# Side-chain preferences of a nanobody against a MarR family regulator

The target was a MarR family transcriptional regulator from Pseudomonadota. Its site combined helical surface with adjoining loops, including a stretch near the N-terminus.

Target sequence: MTESVTFPKGDLRRMLVVLAAIDSTPDATLVKVVARTGLAKKTVTDLIAQAGSQAMVKISKQGPVYAIEDWGPLLKKAGVRQLLKGAAAT

Starting nanobody: QVQLQESGGGLVQAGDSLRLSCTTSGSISDIIGMGWFRQAPGEEREFGASIFEFGITKYADSVKGRFTISRDNAKNTVYLQMNSLKAEDTAVYYCAAEVFDEARDEPVPDYWGQGTQVTVSS

This is the structural model for those sequences.
């Protein structure tokens, strides 16, 4: 399968897509997040690490399951969801 | 259950544009992606384009740069804008809704529309 993604490499919205997928997925394993986002597995894991180190988002991993423990002071969950609804409309 | 209805197919000339629409109804919360597939006479159904739940898009090489998939969530509609059409784009175009298959740990196209014919004459 050949792919072309809406948000280019380095676009902040790729991180926001991953965060939204984790937040909305029951038992959010890497496989489920990859399936729901359409991003490569390595890209997803890199963005999860960057969300912690660069955006102060606390993400836990219990066994294979990711969860957002704290969105932190920089990002608002509702704003992320609203932005991504608009982006999907294009 | 999910119902899919395609529209917008027809007969056009090479170089023309055409826009397909796919409206979803029913229980759409399980859908993680929407896609367009196509089947030429005597061929297997092949992937064309998809848009994932959060806006990431993917395209087959044969249509990349000419086709654009987009979505209007308020209308529960996915579009396929097809530009610079070629005779080889002639096919029945199917809208599909993908769900996560727990047994396979992957998305699968589980719901299909009836198809809409696109014919490109040279």

Residues are numbered sequentially along each chain, without an antibody numbering scheme. All structures and binding effects described here were computed, not measured. Each candidate was made from, and compared with, the current lead, meaning the best design up to that point. Substitutions always refer to the binder.

## CDR2 and the CDR3 contact patch

The first candidate, I56L, altered a CDR2 residue that packed against target V5, F7, T37 and L39. With leucine in place, the binder was predicted to bind worse. L56 kept F7 and L39 but exchanged V5 and T37 for T6 and V17. Since the two side chains are isomers, shape probably mattered here as well as hydrophobicity.

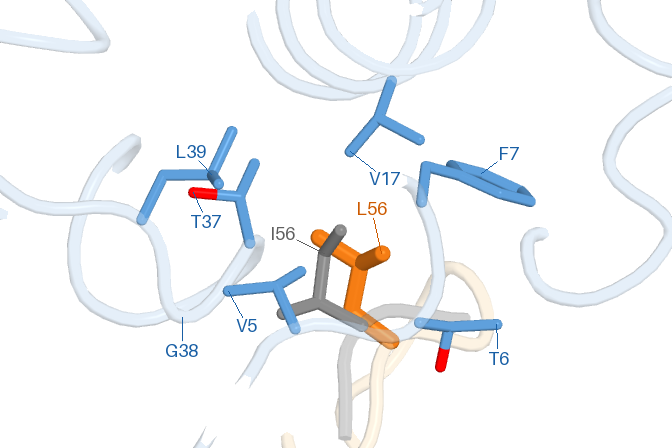
I56L beside target V5, F7, V17, T37 and L39, with the old side chain gray, the new one orange and target residues blue. Here and below, any dashes link polar atoms that lie close in one sampled model; the text goes by what most predictions agree on, which may be fewer bonds.

F52Q+G55R changed two CDR2 positions: F52 lay against target T37 and G38, and the backbone of G55 hydrogen-bonded to target T6. Predicted recognition deteriorated sharply. No reliable binding arrangement emerged, so either the loss of the ring or the bulk and charge of arginine could have been responsible.

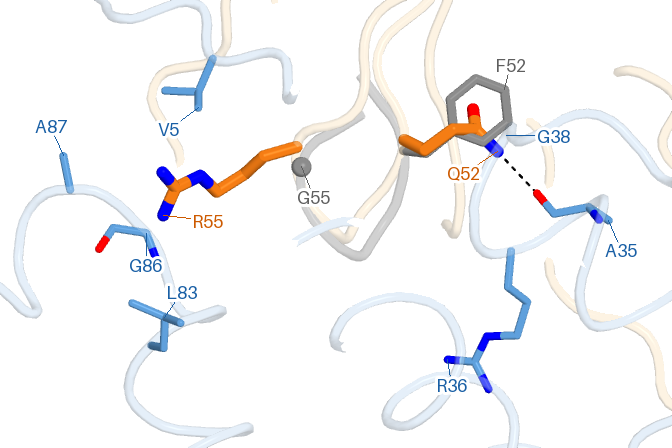
F52Q+G55R with target V5, A35, R36, G38 and A87.

In Y59G+F100E, the tyrosine had only grazed target T2 and S4, whereas F100 of CDR3 had covered target V31, K32 and A35. The outcome was a predicted loss of binding. G59 made backbone hydrogen bonds with S4 and E100 formed a salt bridge with target R36, but binder D105 and P107 lost their contacts with V31 and A35. The polar gains apparently did not repay the lost packing, although the two substitutions could not be separated.

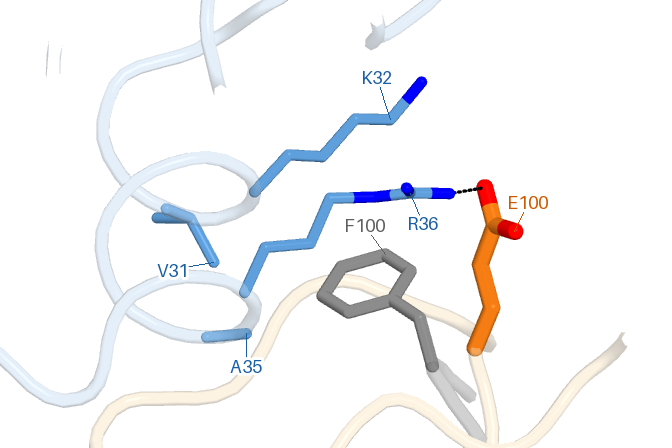
F100E with target V31, K32, A35 and R36.

F54D replaced a CDR2 ring that rested on target V17, A20, A21 and R36. With aspartate there, the binder was expected to bind far worse, and the complex could not be modelled with confidence. A short, charged side chain was presumably ill-suited to this largely nonpolar surface, even with an arginine nearby. The starting design remained the lead.

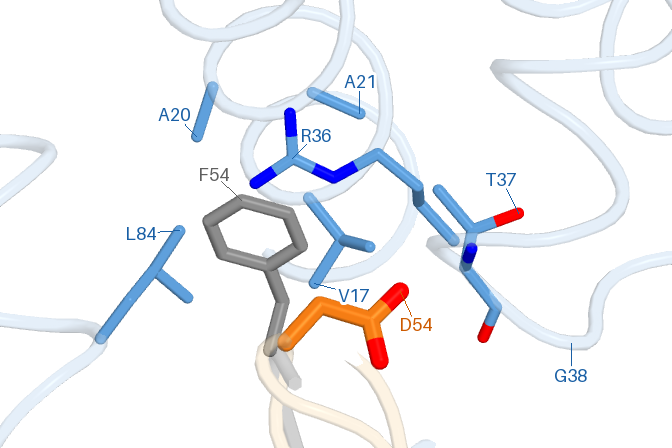
F54D overlaid on the starting pose, with target V17, A20, A21 and R36.

## The periphery and the CDR2 aromatic residues

D30G+D110K removed two aspartates, in CDR1 and CDR3, that had no persistent contact with the target. Recognition was predicted to improve, and this candidate became the current lead. Neither new residue engaged the target, so the contacts did not explain the gain. A change in loop conformation or overall charge may have contributed.

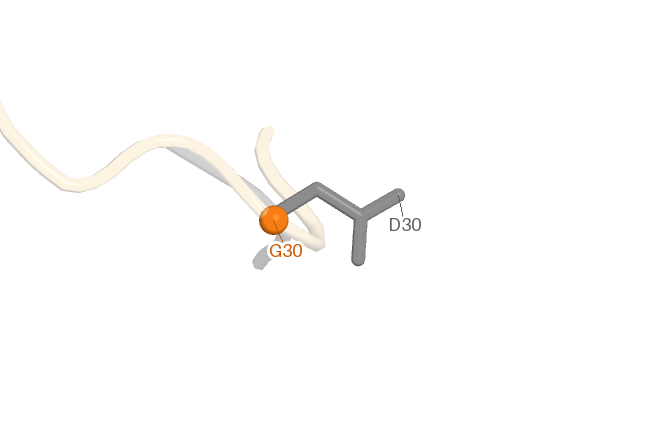
D30G, with no target residue close enough to be drawn.

M34I+F52Y+E98L combined two positions lacking steady target contacts with the ring that lay against target T37 and G38. The result was a computed gain in binding, and all three substitutions were carried forward. Y52 kept the same partners, I34 and L98 stayed out of contact, and binder I56 now also reached target V17. The loops may have settled more favorably, but no single substitution could be credited.

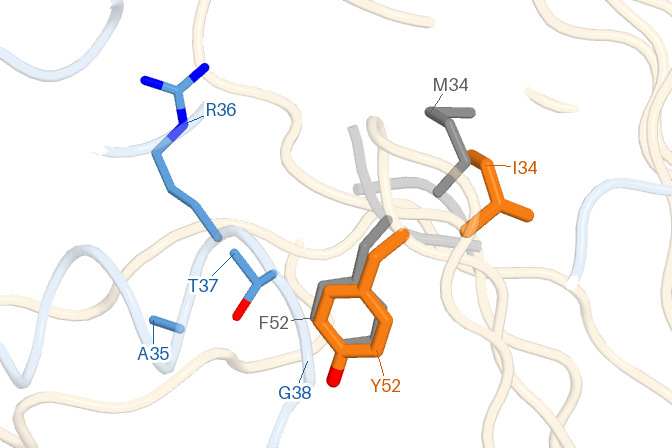
F52Y and M34I with target A35, R36, T37 and G38.

F54Y added a hydroxyl to the ring on target V17, A20, A21 and R36. The modelled binder bound less well. Y54 retained the first three contacts and hydrogen-bonded to target S24 and R36, but no longer packed against the arginine. The new bonds may not have covered the cost of stripping water from the hydroxyl.

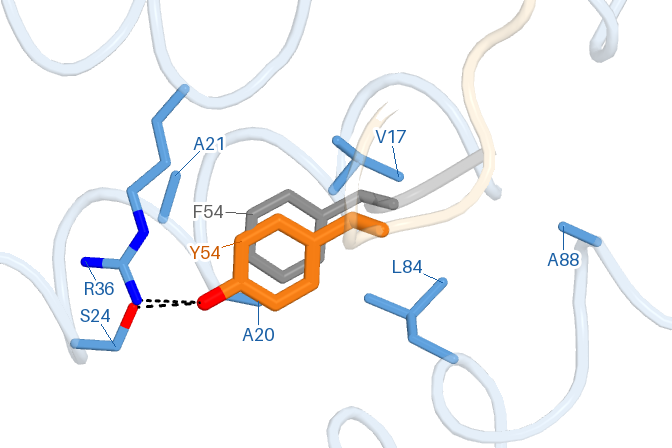
F54Y with target V17, A20, A21, S24 and R36.

Y52R+F54Y+I56V paired that substitution with changes to Y52, over target T37 and G38, and I56, against target F7, V17, T37 and L39. Predicted recognition declined. R52 packed along target R36 to G38 and hydrogen-bonded to the A35 backbone, Y54 reached S24 and L84 while losing R36, and V56 added G38. More contacts thus did not mean a better design. F54Y, already unfavorable alone, may have accounted for the decline.

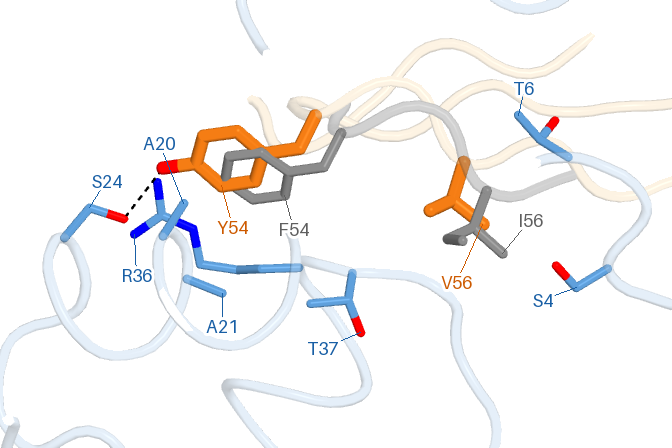
F54Y and I56V with target T6, A20, A21, S24, R36 and T37.

## CDR1 and neighboring loop positions

I32L+G55K altered the CDR1 residue packed against target A35 and R36, together with the glycine, which by then only brushed target V5 and T6. The outcome was a large predicted loss of binding, with no dependable pose. As with G55R, a long, positive side chain had replaced glycine, which suggested crowding or strain in the loop.

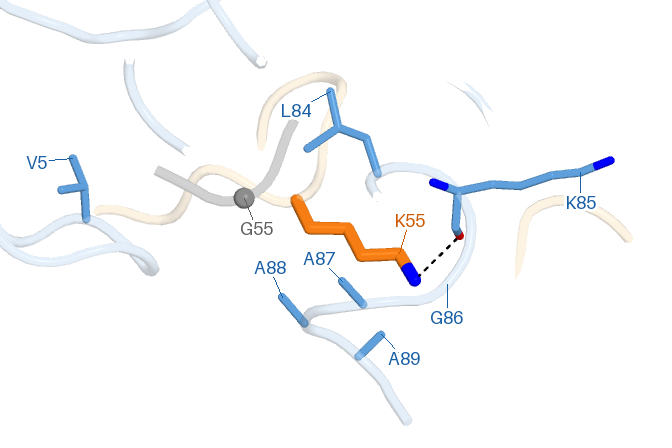
G55K with target V5 and L84 to A89.

The next candidate carried I32L alone, at the same contact with target A35 and R36. It was expected to bind about as well as the current lead, which was retained. L32 preserved both contacts, so a similar aliphatic side chain seemed acceptable. This implicated G55K in the preceding loss.

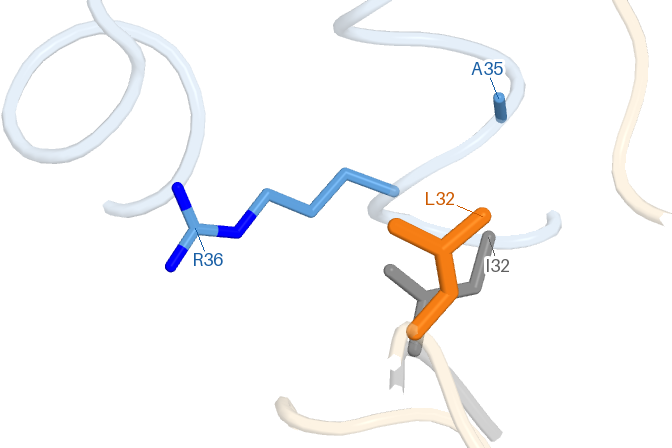
I32L with target A35 and R36.

I32W+F100V enlarged that CDR1 residue and shrank the CDR3 residue covering target V31, K32 and A35. Recognition was predicted to deteriorate greatly. W32 still touched A35 and R36, while V100 exchanged K32 for V34. Binder D105 moved from target V31 to a backbone bond with K41, P107 shifted from A35 to V34, and binder K58 stopped packing on target G38. The interface appeared to have slipped, though either substitution could have caused this.

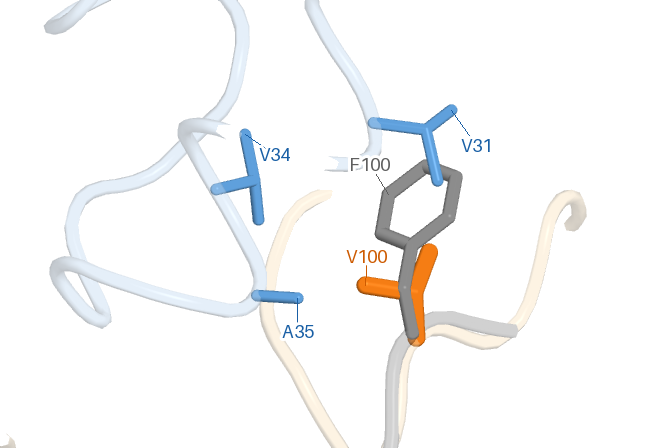
F100V with target V31, V34 and A35, the earlier binder overlaid on the new pose.

## CDR3 and the hydrophobic contacts

P109L replaced a CDR3 proline that made no lasting contact with the target. The outcome was a predicted gain in binding, and the candidate became the current lead. L109 did not engage the target either, but binder E102 formed a salt bridge with target K32 as D105 left V31. Removing the proline's backbone constraint plausibly allowed the loop to reposition.

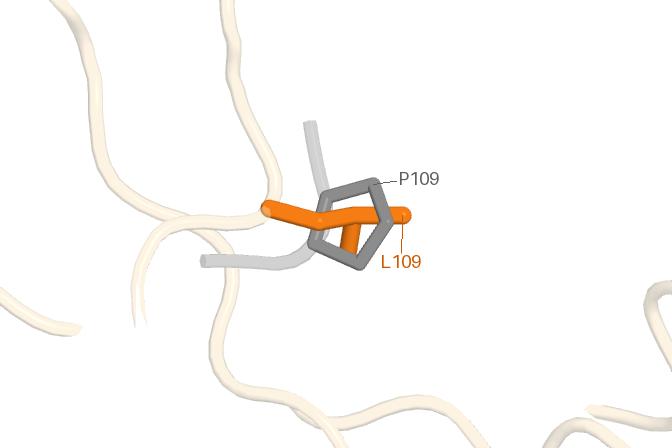
P109L, with no target residue near enough to be shown.

I32D+I56T made two isoleucines polar, one against target A35 and R36 and the other against F7, V17, T37 and L39. With both substitutions, the binder was expected to bind much worse. D32 kept its contacts and added a salt bridge to R36, but T56 made only a hydrogen bond to the T37 backbone. The lost hydrophobic packing at position 56 was a likely cause, although it was not tested alone.

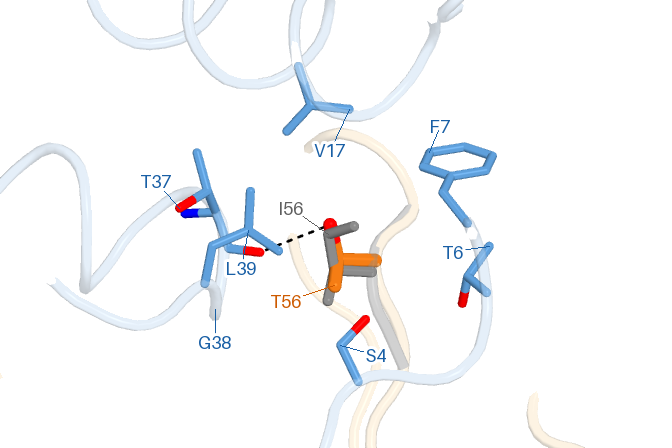
I56T with target F7, V17, T37 and L39.

F100N exchanged the ring over target V31, K32 and A35 for a small amide. Predicted recognition fell steeply. N100 made no steady contact, and the salt bridge from binder E102 to K32 disappeared, although D105 now packed against that lysine. Consistent with the glutamate and valine candidates, the patch seemed to need a large nonpolar side chain, which may also have steadied CDR3.

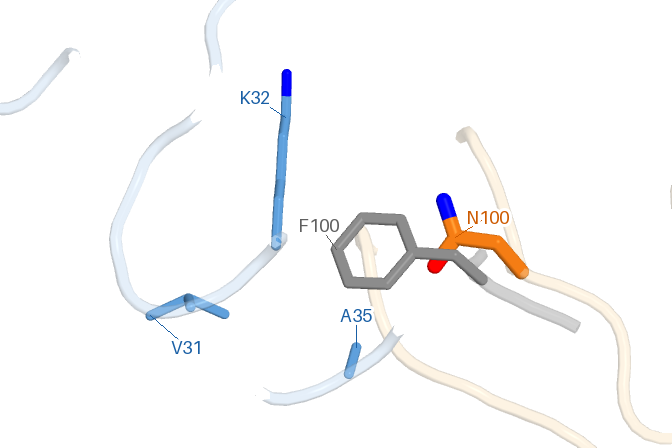
F100N with target V31, K32 and A35.

I32T+I56L again changed the isoleucines facing target A35 and R36 and the cluster of F7, V17, T37 and L39. The result was a large computed loss of binding. T32 kept its partners and hydrogen-bonded to the A35 backbone, while L56 lost V17. Leucine had been less damaging alone in the starting design, so the polar threonine may have added to the penalty.

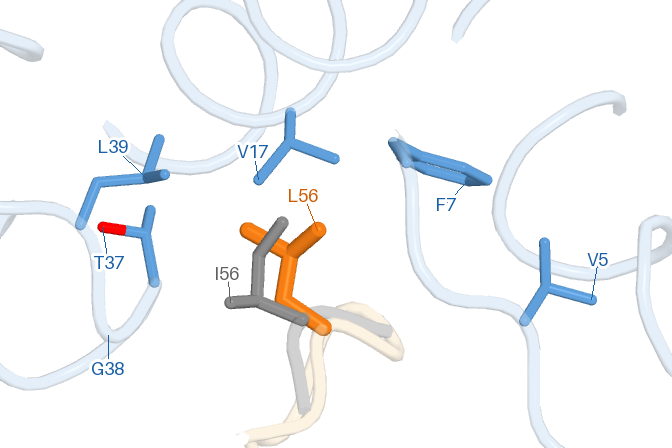
I56L with target F7, V17, T37 and L39.

I31E+F54L combined a CDR1 position that had no steady contact with the ring on target V17, A20, A21 and R36. This binder was predicted to bind worse. E31 stayed out of contact, and L54 retained the three nonpolar partners but lost R36. Like tyrosine, leucine failed to reproduce phenylalanine's packing against the arginine, a plausible explanation, although I31E may have contributed.

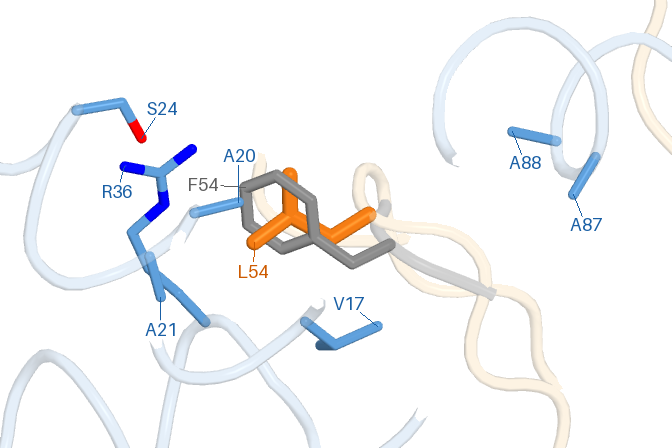
F54L with target V17, A20, A21 and R36.

## What the target wanted from a binder

The best design carried D30G+M34I+F52Y+E98L+P109L+D110K. Its interface was modelled with confidence, and it was predicted to bind far better than the starting nanobody.

Final sequence: QVQLQESGGGLVQAGDSLRLSCTTSGSISGIIGIGWFRQAPGEEREFGASIYEFGITKYADSVKGRFTISRDNAKNTVYLQMNSLKAEDTAVYYCAALVFDEARDEPVLKYWGQGTQVTVSS

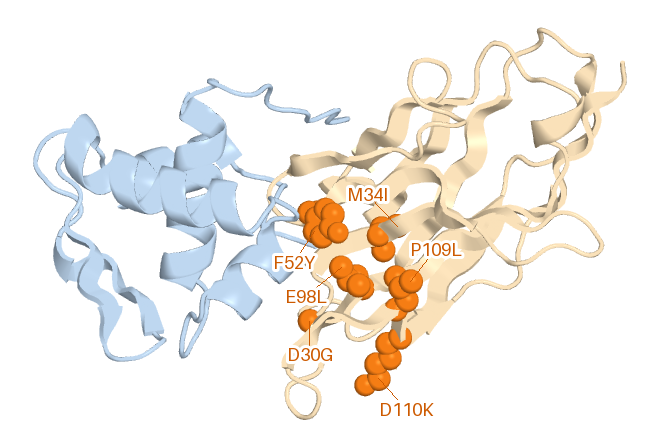
The final complex, with the target pale blue, the binder pale orange and side chains differing from the start as orange spheres.

The predictions favored a largely hydrophobic interface. They preferred phenylalanine at binder position 54, over target V17, A20, A21 and R36, and at position 100, over V31, K32 and A35. Position 56 was best served by isoleucine, against target F7, V17, T37 and L39. Position 32 accepted isoleucine or leucine on A35 and R36, and an aromatic ring suited position 52, over T37 and G38.

Polar contacts surrounded this packing: binder E53 and E102 formed salt bridges with target R36 and K32, while binder T57 and K58 hydrogen-bonded to target T6 and the G38 backbone. Every improved candidate preserved the central side-chain chemistry, and five of the six retained substitutions lay outside direct contact, which favored exploring the supporting loop positions. The predictions argued against long, charged replacements for G55, against smaller or more polar residues at positions 54 and 100, and against trading hydrophobic packing for a new hydrogen bond or salt bridge.